The target is the fatty acid metabolism regulator protein from Maritalea: MPRPNMSAKRIPQILDAAMLVFARNGLQSARLEEVALAAGVSKATIYLYFKSKDDLIAALMKRFFEQNMDVLQHLRLTKGDFRTILTDWVDQTEEMLSENKIFVAIGLEFYSYAGRNEAARKMVHGFFVEFRCILTEMIEQALSTRGQSTAPASDIAFGLMSLFEGSNVLGALFNWDTKMYRQVQTNMGYLLDGAGL

The starting binder is a nanobody (VHH) of 122 residues: QVQLQESGGGLVQAGGSLRLSCAKSGRTYRGTAMGWFRQAPGKEREFVAAISWSGSRTNYADSVKGRFTILRDKGMNTAYLQMNSLEPEDTAVYYCAANYLSTMTEETVKFWGQGTQVTVSS

The site is mostly helical. It offers nonpolar side chains such as F64, V71, L75, W89 and M96, a histidine at H74, and several acids, including D16, D70, D88, E95 and E99. Numbering runs sequentially along each chain and follows no antibody scheme.

All three of the nanobody's binding loops take part at the start. CDR1 reaches the target around D16, F64 and Q67, CDR2 gathers around E95, and CDR3 lies across D70, H74 and D88. Every structure and binding effect here is computed, and would need confirming by experiment.

## Trial 1: R27Q, R30T, Y100L

Consider R27Q and R30T in CDR1, with Y100L in CDR3. Relative to the starting design, predicted affinity is lowered. Originally, R27 forms a salt bridge with target D16, R30 hydrogen-bonds to target N68 and T93, and Y100 bonds to target D70 while resting against V71 and H74. The variant cannot be placed reliably, so its contacts are unknown. Losing two positive charges and a tyrosine could all matter, and the start remains the working design.

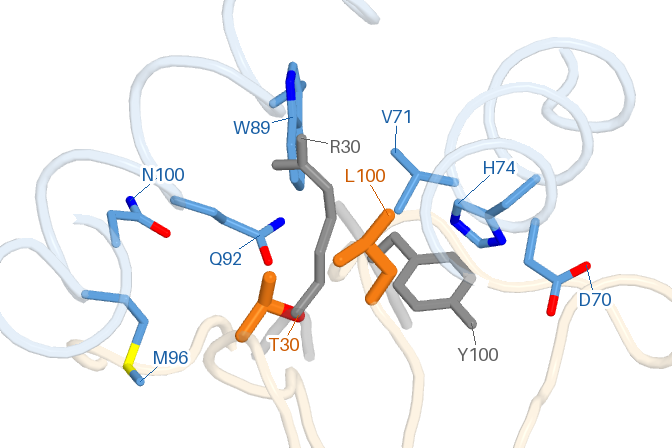
Y100L and R30T near target D70, V71, H74 and M96, with old side chains in gray, new ones in orange and target residues in blue. In every panel, a dashed line is a polar contact in that particular model; the discussion ignores those that don't recur across predictions.

## Trial 2: A33T, W53G, F111Y

Judged against the working design, the A33T, W53G, F111Y variant's predicted hold on the target is looser. A33 in CDR1 and F111 in CDR3 only graze the target, whereas W53 in CDR2 lies against target E95, M96, E99 and N100. Removing that broad ring is the likeliest cause, although the substitutions are not separated and no dependable bound structure emerges. None is kept.

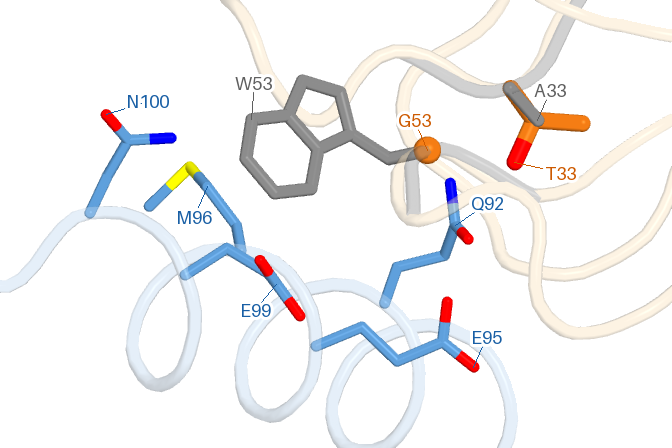
W53G and A33T laid onto the earlier pose, beside target Q92, E95, M96 and E99.

## Trial 3: Y29R, Y100K, V109A

All told, the Y29R, Y100K, V109A variant is predicted to bind far more weakly, and is dropped. Y29 in CDR1 normally nestles among target M19, R63, F64, Q67 and F103. In CDR3, Y100 covers target V71 and H74, while V109 hardly reaches H74. Flexible, charged chains are plausibly poor replacements for rings on these partly nonpolar surfaces, but the variant's placement is too uncertain to check.

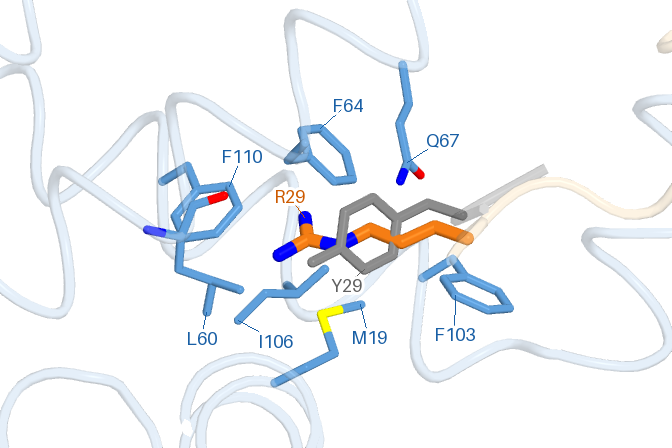
Y29R laid onto the earlier pose, among target M19, L60, F64, Q67 and F103.

## Trial 4: Y29G, S54A, K110W

Consider Y29G, S54A and K110W, one in each loop. Predicted affinity is about the same, and the working design stands. Glycine gives up nearly all of Y29's contacts, and alanine loses S54's hydrogen bond to target E95. W110 trades a salt bridge with target D70 for packing against H74, L77 and T78, with hydrogen bonds to T78 and the H74 backbone. Gains may offset losses here, so this does not show that Y29 is dispensable.

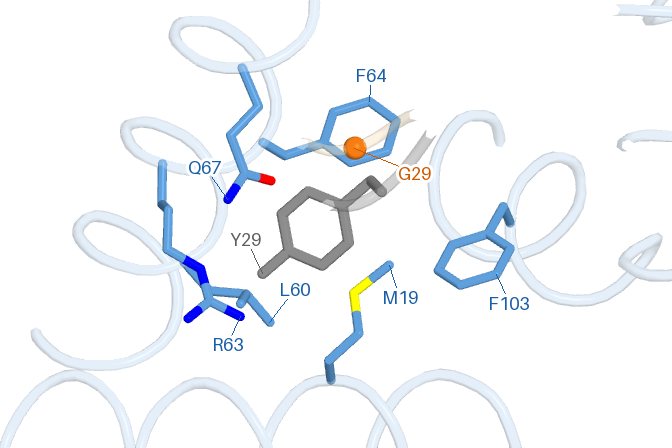
Y29G beside target M19, R63, F64, Q67 and F103.

## Trial 5: S52I

Judged against the working design, the S52I variant's modelled hold is far looser, so serine stays. S52 in CDR2 hydrogen-bonds to target E95. Isoleucine removes the hydroxyl and brings a branched, nonpolar group toward that acid. Crowding is a reasonable guess, though there is no trustworthy model of the new complex.

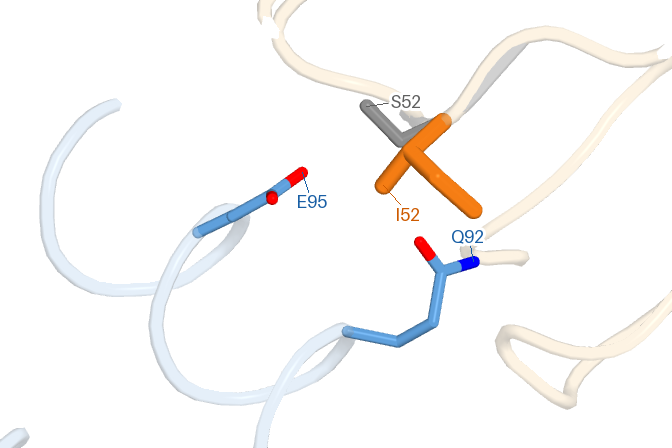
S52I laid onto the earlier pose, next to target Q92 and E95.

## Trial 6: R27K

The R27K variant is predicted to bind more weakly, and is set aside. R27 in CDR1 lies against target D16 in a salt bridge, and its backbone bonds to target Q67. Lysine preserves the charge, which suggests that arginine's reach or its flat, multiply bonding tip matters too. Where the lysine would sit is unresolved.

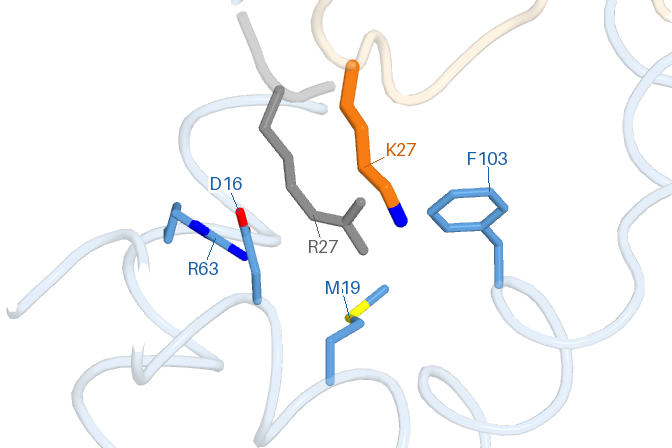
R27K near target D16, M19, R63 and F103.

## Trial 7: L101A

Consider L101A in CDR3. Relative to the working design, computed affinity is sharply lowered. Leucine fits against target L75, D88 and W89, while the alanine variant finds no convincing bound arrangement. A lone methyl group probably cannot fill this largely hydrophobic patch. L101 is retained.

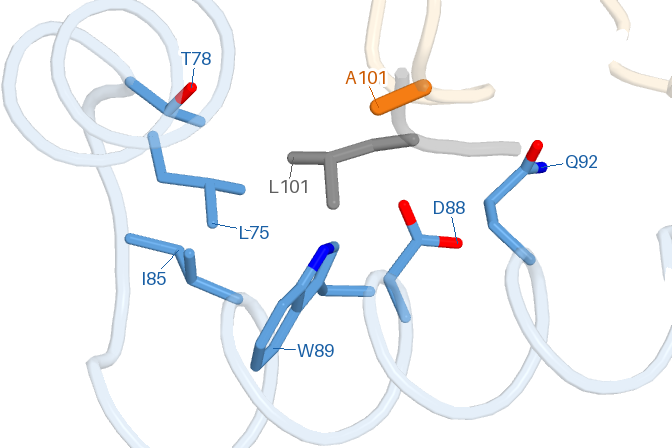
L101A among target L75, I85, D88 and W89.

## Trial 8: S54R, S102L, T108N

Judged against the working design, the S54R, S102L, T108N variant's predicted hold is firmer, and all three substitutions are carried forward. In CDR2, R54 bonds to target E95 through its backbone, where serine used its hydroxyl, and adds a salt bridge to target E99. A positive charge suits this acidic stretch.

In CDR3, L102 loses the side-chain bond to target D88 but keeps the backbone one. N108 gives up a backbone bond to target H74, gaining a hydrogen bond to T78 and contact with L77. No single substitution can be credited.

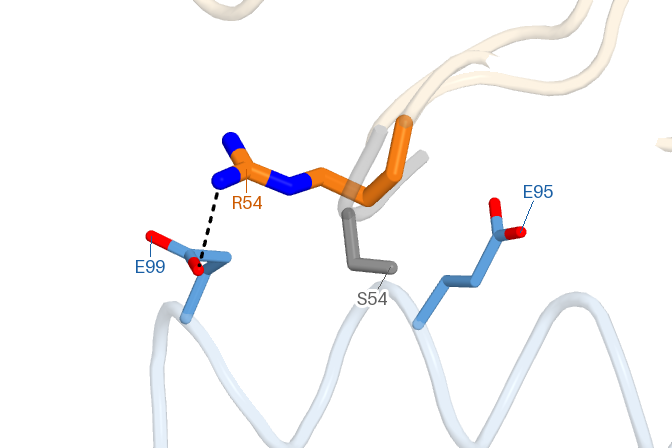
S54R beside target E95 and E99.

## Trial 9: W53Y

All told, the W53Y variant is expected to bind more strongly, and becomes the working design. The smaller CDR2 ring still lies on target E95 and M96, losing contact with E99, while its backbone gains a bond to target Q92. Over in CDR3, binder N99 and N108 pick up bonds to target H74. Tyrosine may let the loops settle better while preserving aromatic packing.

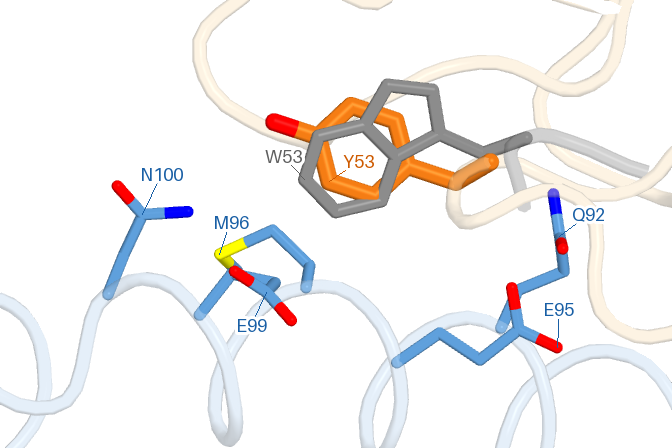
W53Y with target Q92, E95, M96, E99 and N100.

## Trial 10: N99P

Consider N99P in CDR3. Predicted affinity falls far below that of the working design, which is unchanged. Asparagine hydrogen-bonds to target H74, but proline makes no lasting contact. Binder N108 also loses its backbone bond to H74, and CDR2 contacts shift. Proline restricts the backbone and lacks an amide hydrogen, so it may distort the loop as well as remove a bond.

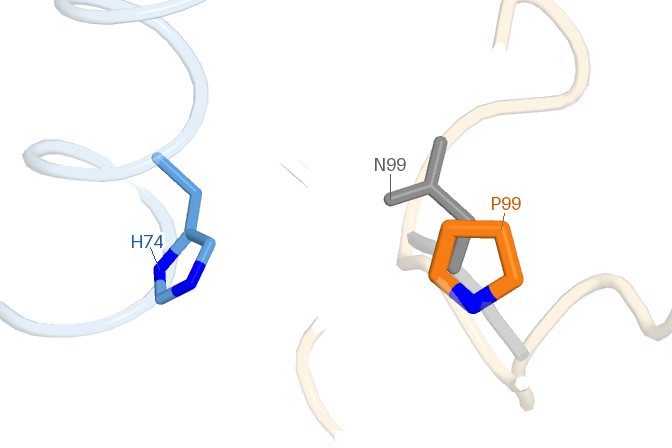
N99P next to target H74.

## Trial 11: Y53A, S56A, Y100D

Against the working design, the Y53A, S56A, Y100D variant's computed hold is much looser, and it is discarded. In CDR2, A53 loses the ring's packing on target E95 and M96, and A56 touches E95 without serine's hydrogen bond. In CDR3, D100 bonds to target H74 but abandons the packing on V71 and H74, and puts a negative charge close to target D70. Repulsion and lost packing probably both contribute.

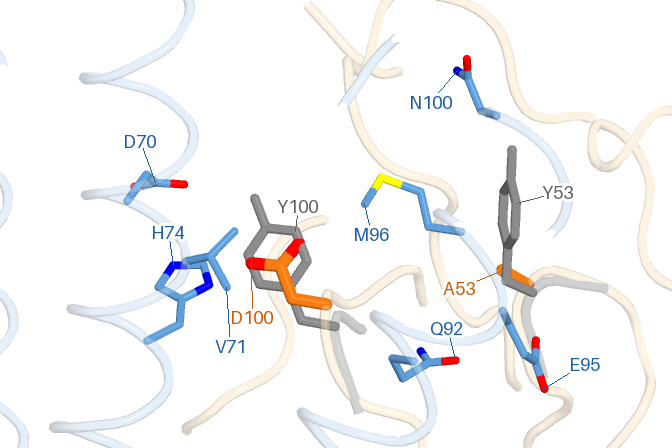
Y100D and Y53A near target D70, V71, H74, E95 and M96.

## Trial 12: N99D

The N99D variant is predicted to bind more strongly, and is carried forward. Aspartate keeps the CDR3 hydrogen bond to target H74 and now also packs against it. Binder E107 and N108 gain contacts with target K79, although Y53 and Y100 lose backbone bonds to target Q92. Unlike proline, aspartate preserves asparagine's shape, and its carboxylate may be a better partner for histidine.

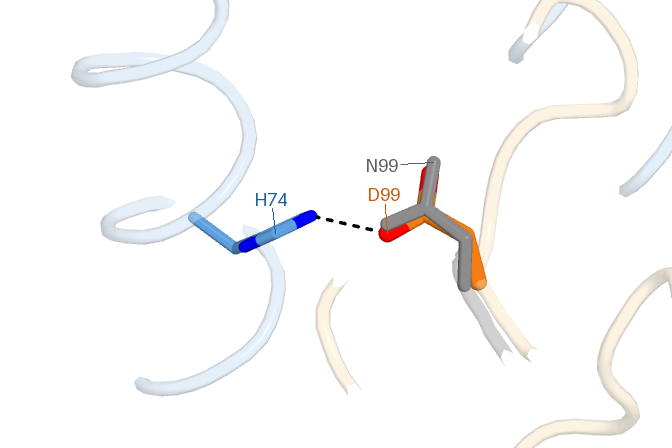
N99D next to target H74.

## Trial 13: S52G

Consider S52G in CDR2. Modelled affinity is neither clearly raised nor lowered, so the working design keeps serine. Glycine loses the hydrogen bond to target E95 and only brushes Q92 and E95. That bond apparently adds little, which points to bulk as the trouble with isoleucine earlier.

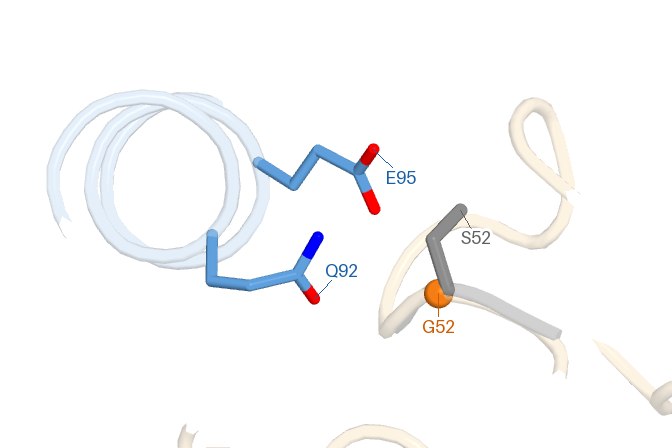
S52G beside target Q92 and E95.

## Trial 14: S52K

Judged against the working design, the S52K variant's predicted hold is far looser, and it is not adopted. Lysine replaces serine's hydrogen bond with salt bridges to target D91 and E95, which looks attractive. However, binder R30 loses its bond to target T93, and binder Y53 its bond to target N100. Taken with isoleucine and glycine, this suggests that position 52 has room only for a small residue, however well the charge matches.

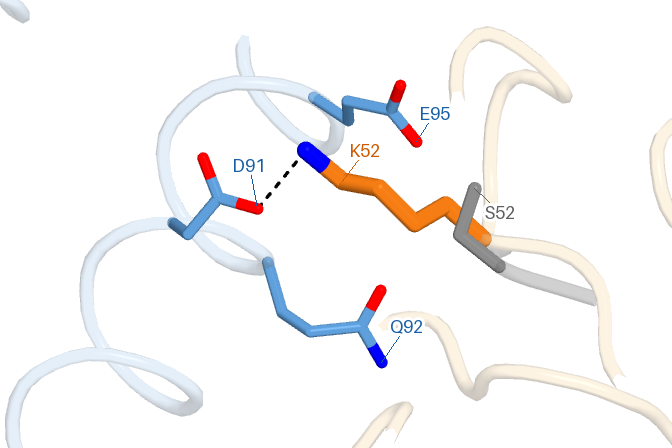
S52K with target D91, Q92 and E95.

## Trial 15: L101P

All told, the L101P variant is expected to bind far more weakly, and leucine stays. As with alanine, no reliable complex is obtained. Proline presumably forfeits leucine's fit against target L75, D88 and W89, and may also bend CDR3. Both results support a need for hydrophobic bulk here.

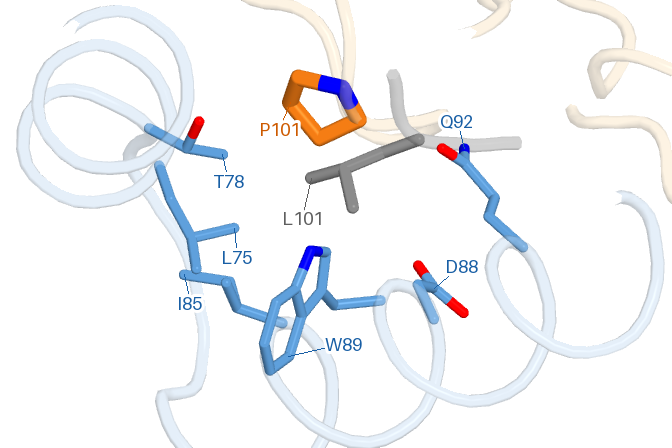
L101P among target L75, I85, D88 and W89.

## Trial 16: N108D

Consider N108D in CDR3. Relative to the working design, predicted affinity is lowered, so asparagine remains. Both residues touch target T78 and K79 and make the same hydrogen bonds to H74 and K79, so the local contacts do not explain the result. Elsewhere, some contacts are gained, but binder E107 leaves target K79 and binder R57 loses a salt bridge with target D91.

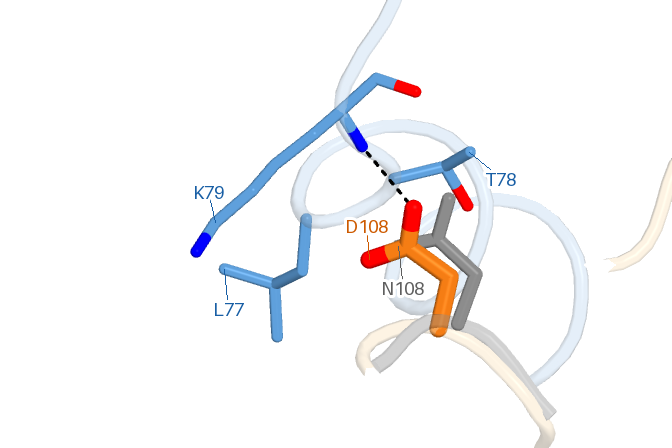
N108D beside target L77, T78 and K79.

## Trial 17: R30S

Judged against the working design, the R30S variant's predicted hold is firmer, and the substitution is kept. R30 in CDR1 bonds to target N68 and T93 and lies against V71, W89 and M96, whereas serine scarcely meets the target. Its neighbour Y29 shifts from target N68 to M19 and R63, hydrogen-bonding to the latter. Perhaps arginine's charge is costly in such nonpolar surroundings, or its size hinders Y29. R30T may therefore have been harmless in trial 1.

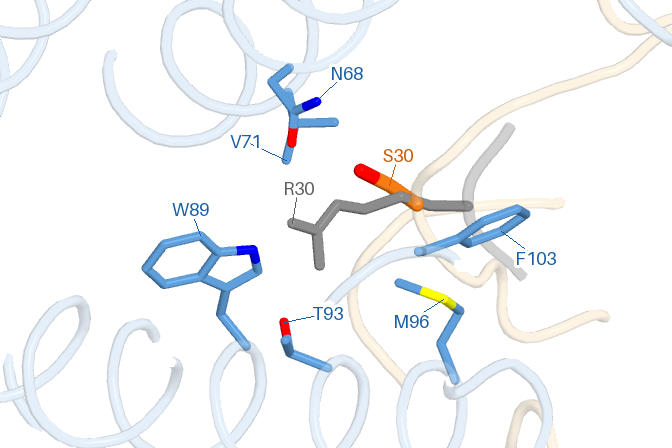
R30S near target N68, V71, W89, T93 and M96.

## The resulting design

The best design overall is: QVQLQESGGGLVQAGGSLRLSCAKSGRTYSGTAMGWFRQAPGKEREFVAAISYRGSRTNYADSVKGRFTILRDKGMNTAYLQMNSLEPEDTAVYYCAADYLLTMTEENVKFWGQGTQVTVSS

It carries R30S, W53Y, S54R, N99D, S102L and T108N. It is predicted to bind far better than the start, with a confidently modelled interface.

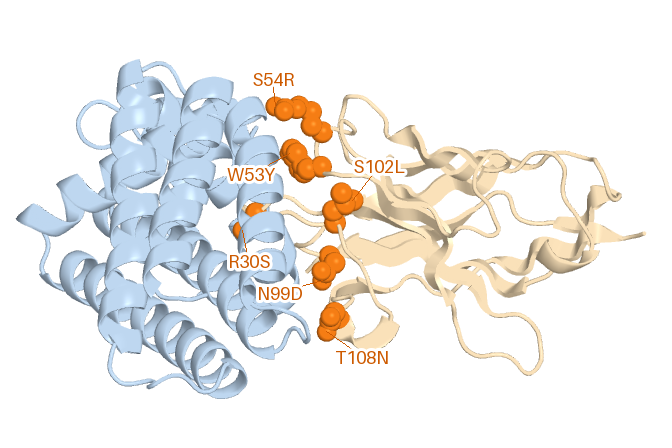
The final complex, with the target pale blue, the binder pale orange and side chains that differ from the start as orange spheres.

## What this target wants

In CDR3, the predictions favor leucine at 101, against target L75, I85 and W89, and aspartate at 99, facing target H74. Asparagine is preferred to aspartate at 108. Binder Y100 and K110 engage target D70 and H74, and the backbone at 102 and 103 bonds to target D88, though none of these positions is tested alone.

In CDR2, they favor a small residue at 52 and tyrosine at 53, over target E95 and M96. Binder S56, R54 and R57 complement the surrounding acids, with their individual worth unresolved. In CDR1, they favor arginine at 27 for target D16 and serine at 30, beside a Y29 ring that rests on target M19, F64 and F103.

The predictions argue against bulk at binder position 52, proline at 99 or 101, and trimming L101. Less certainly, they discourage removing the rings at 53 and 100 or placing an acid beside target D70.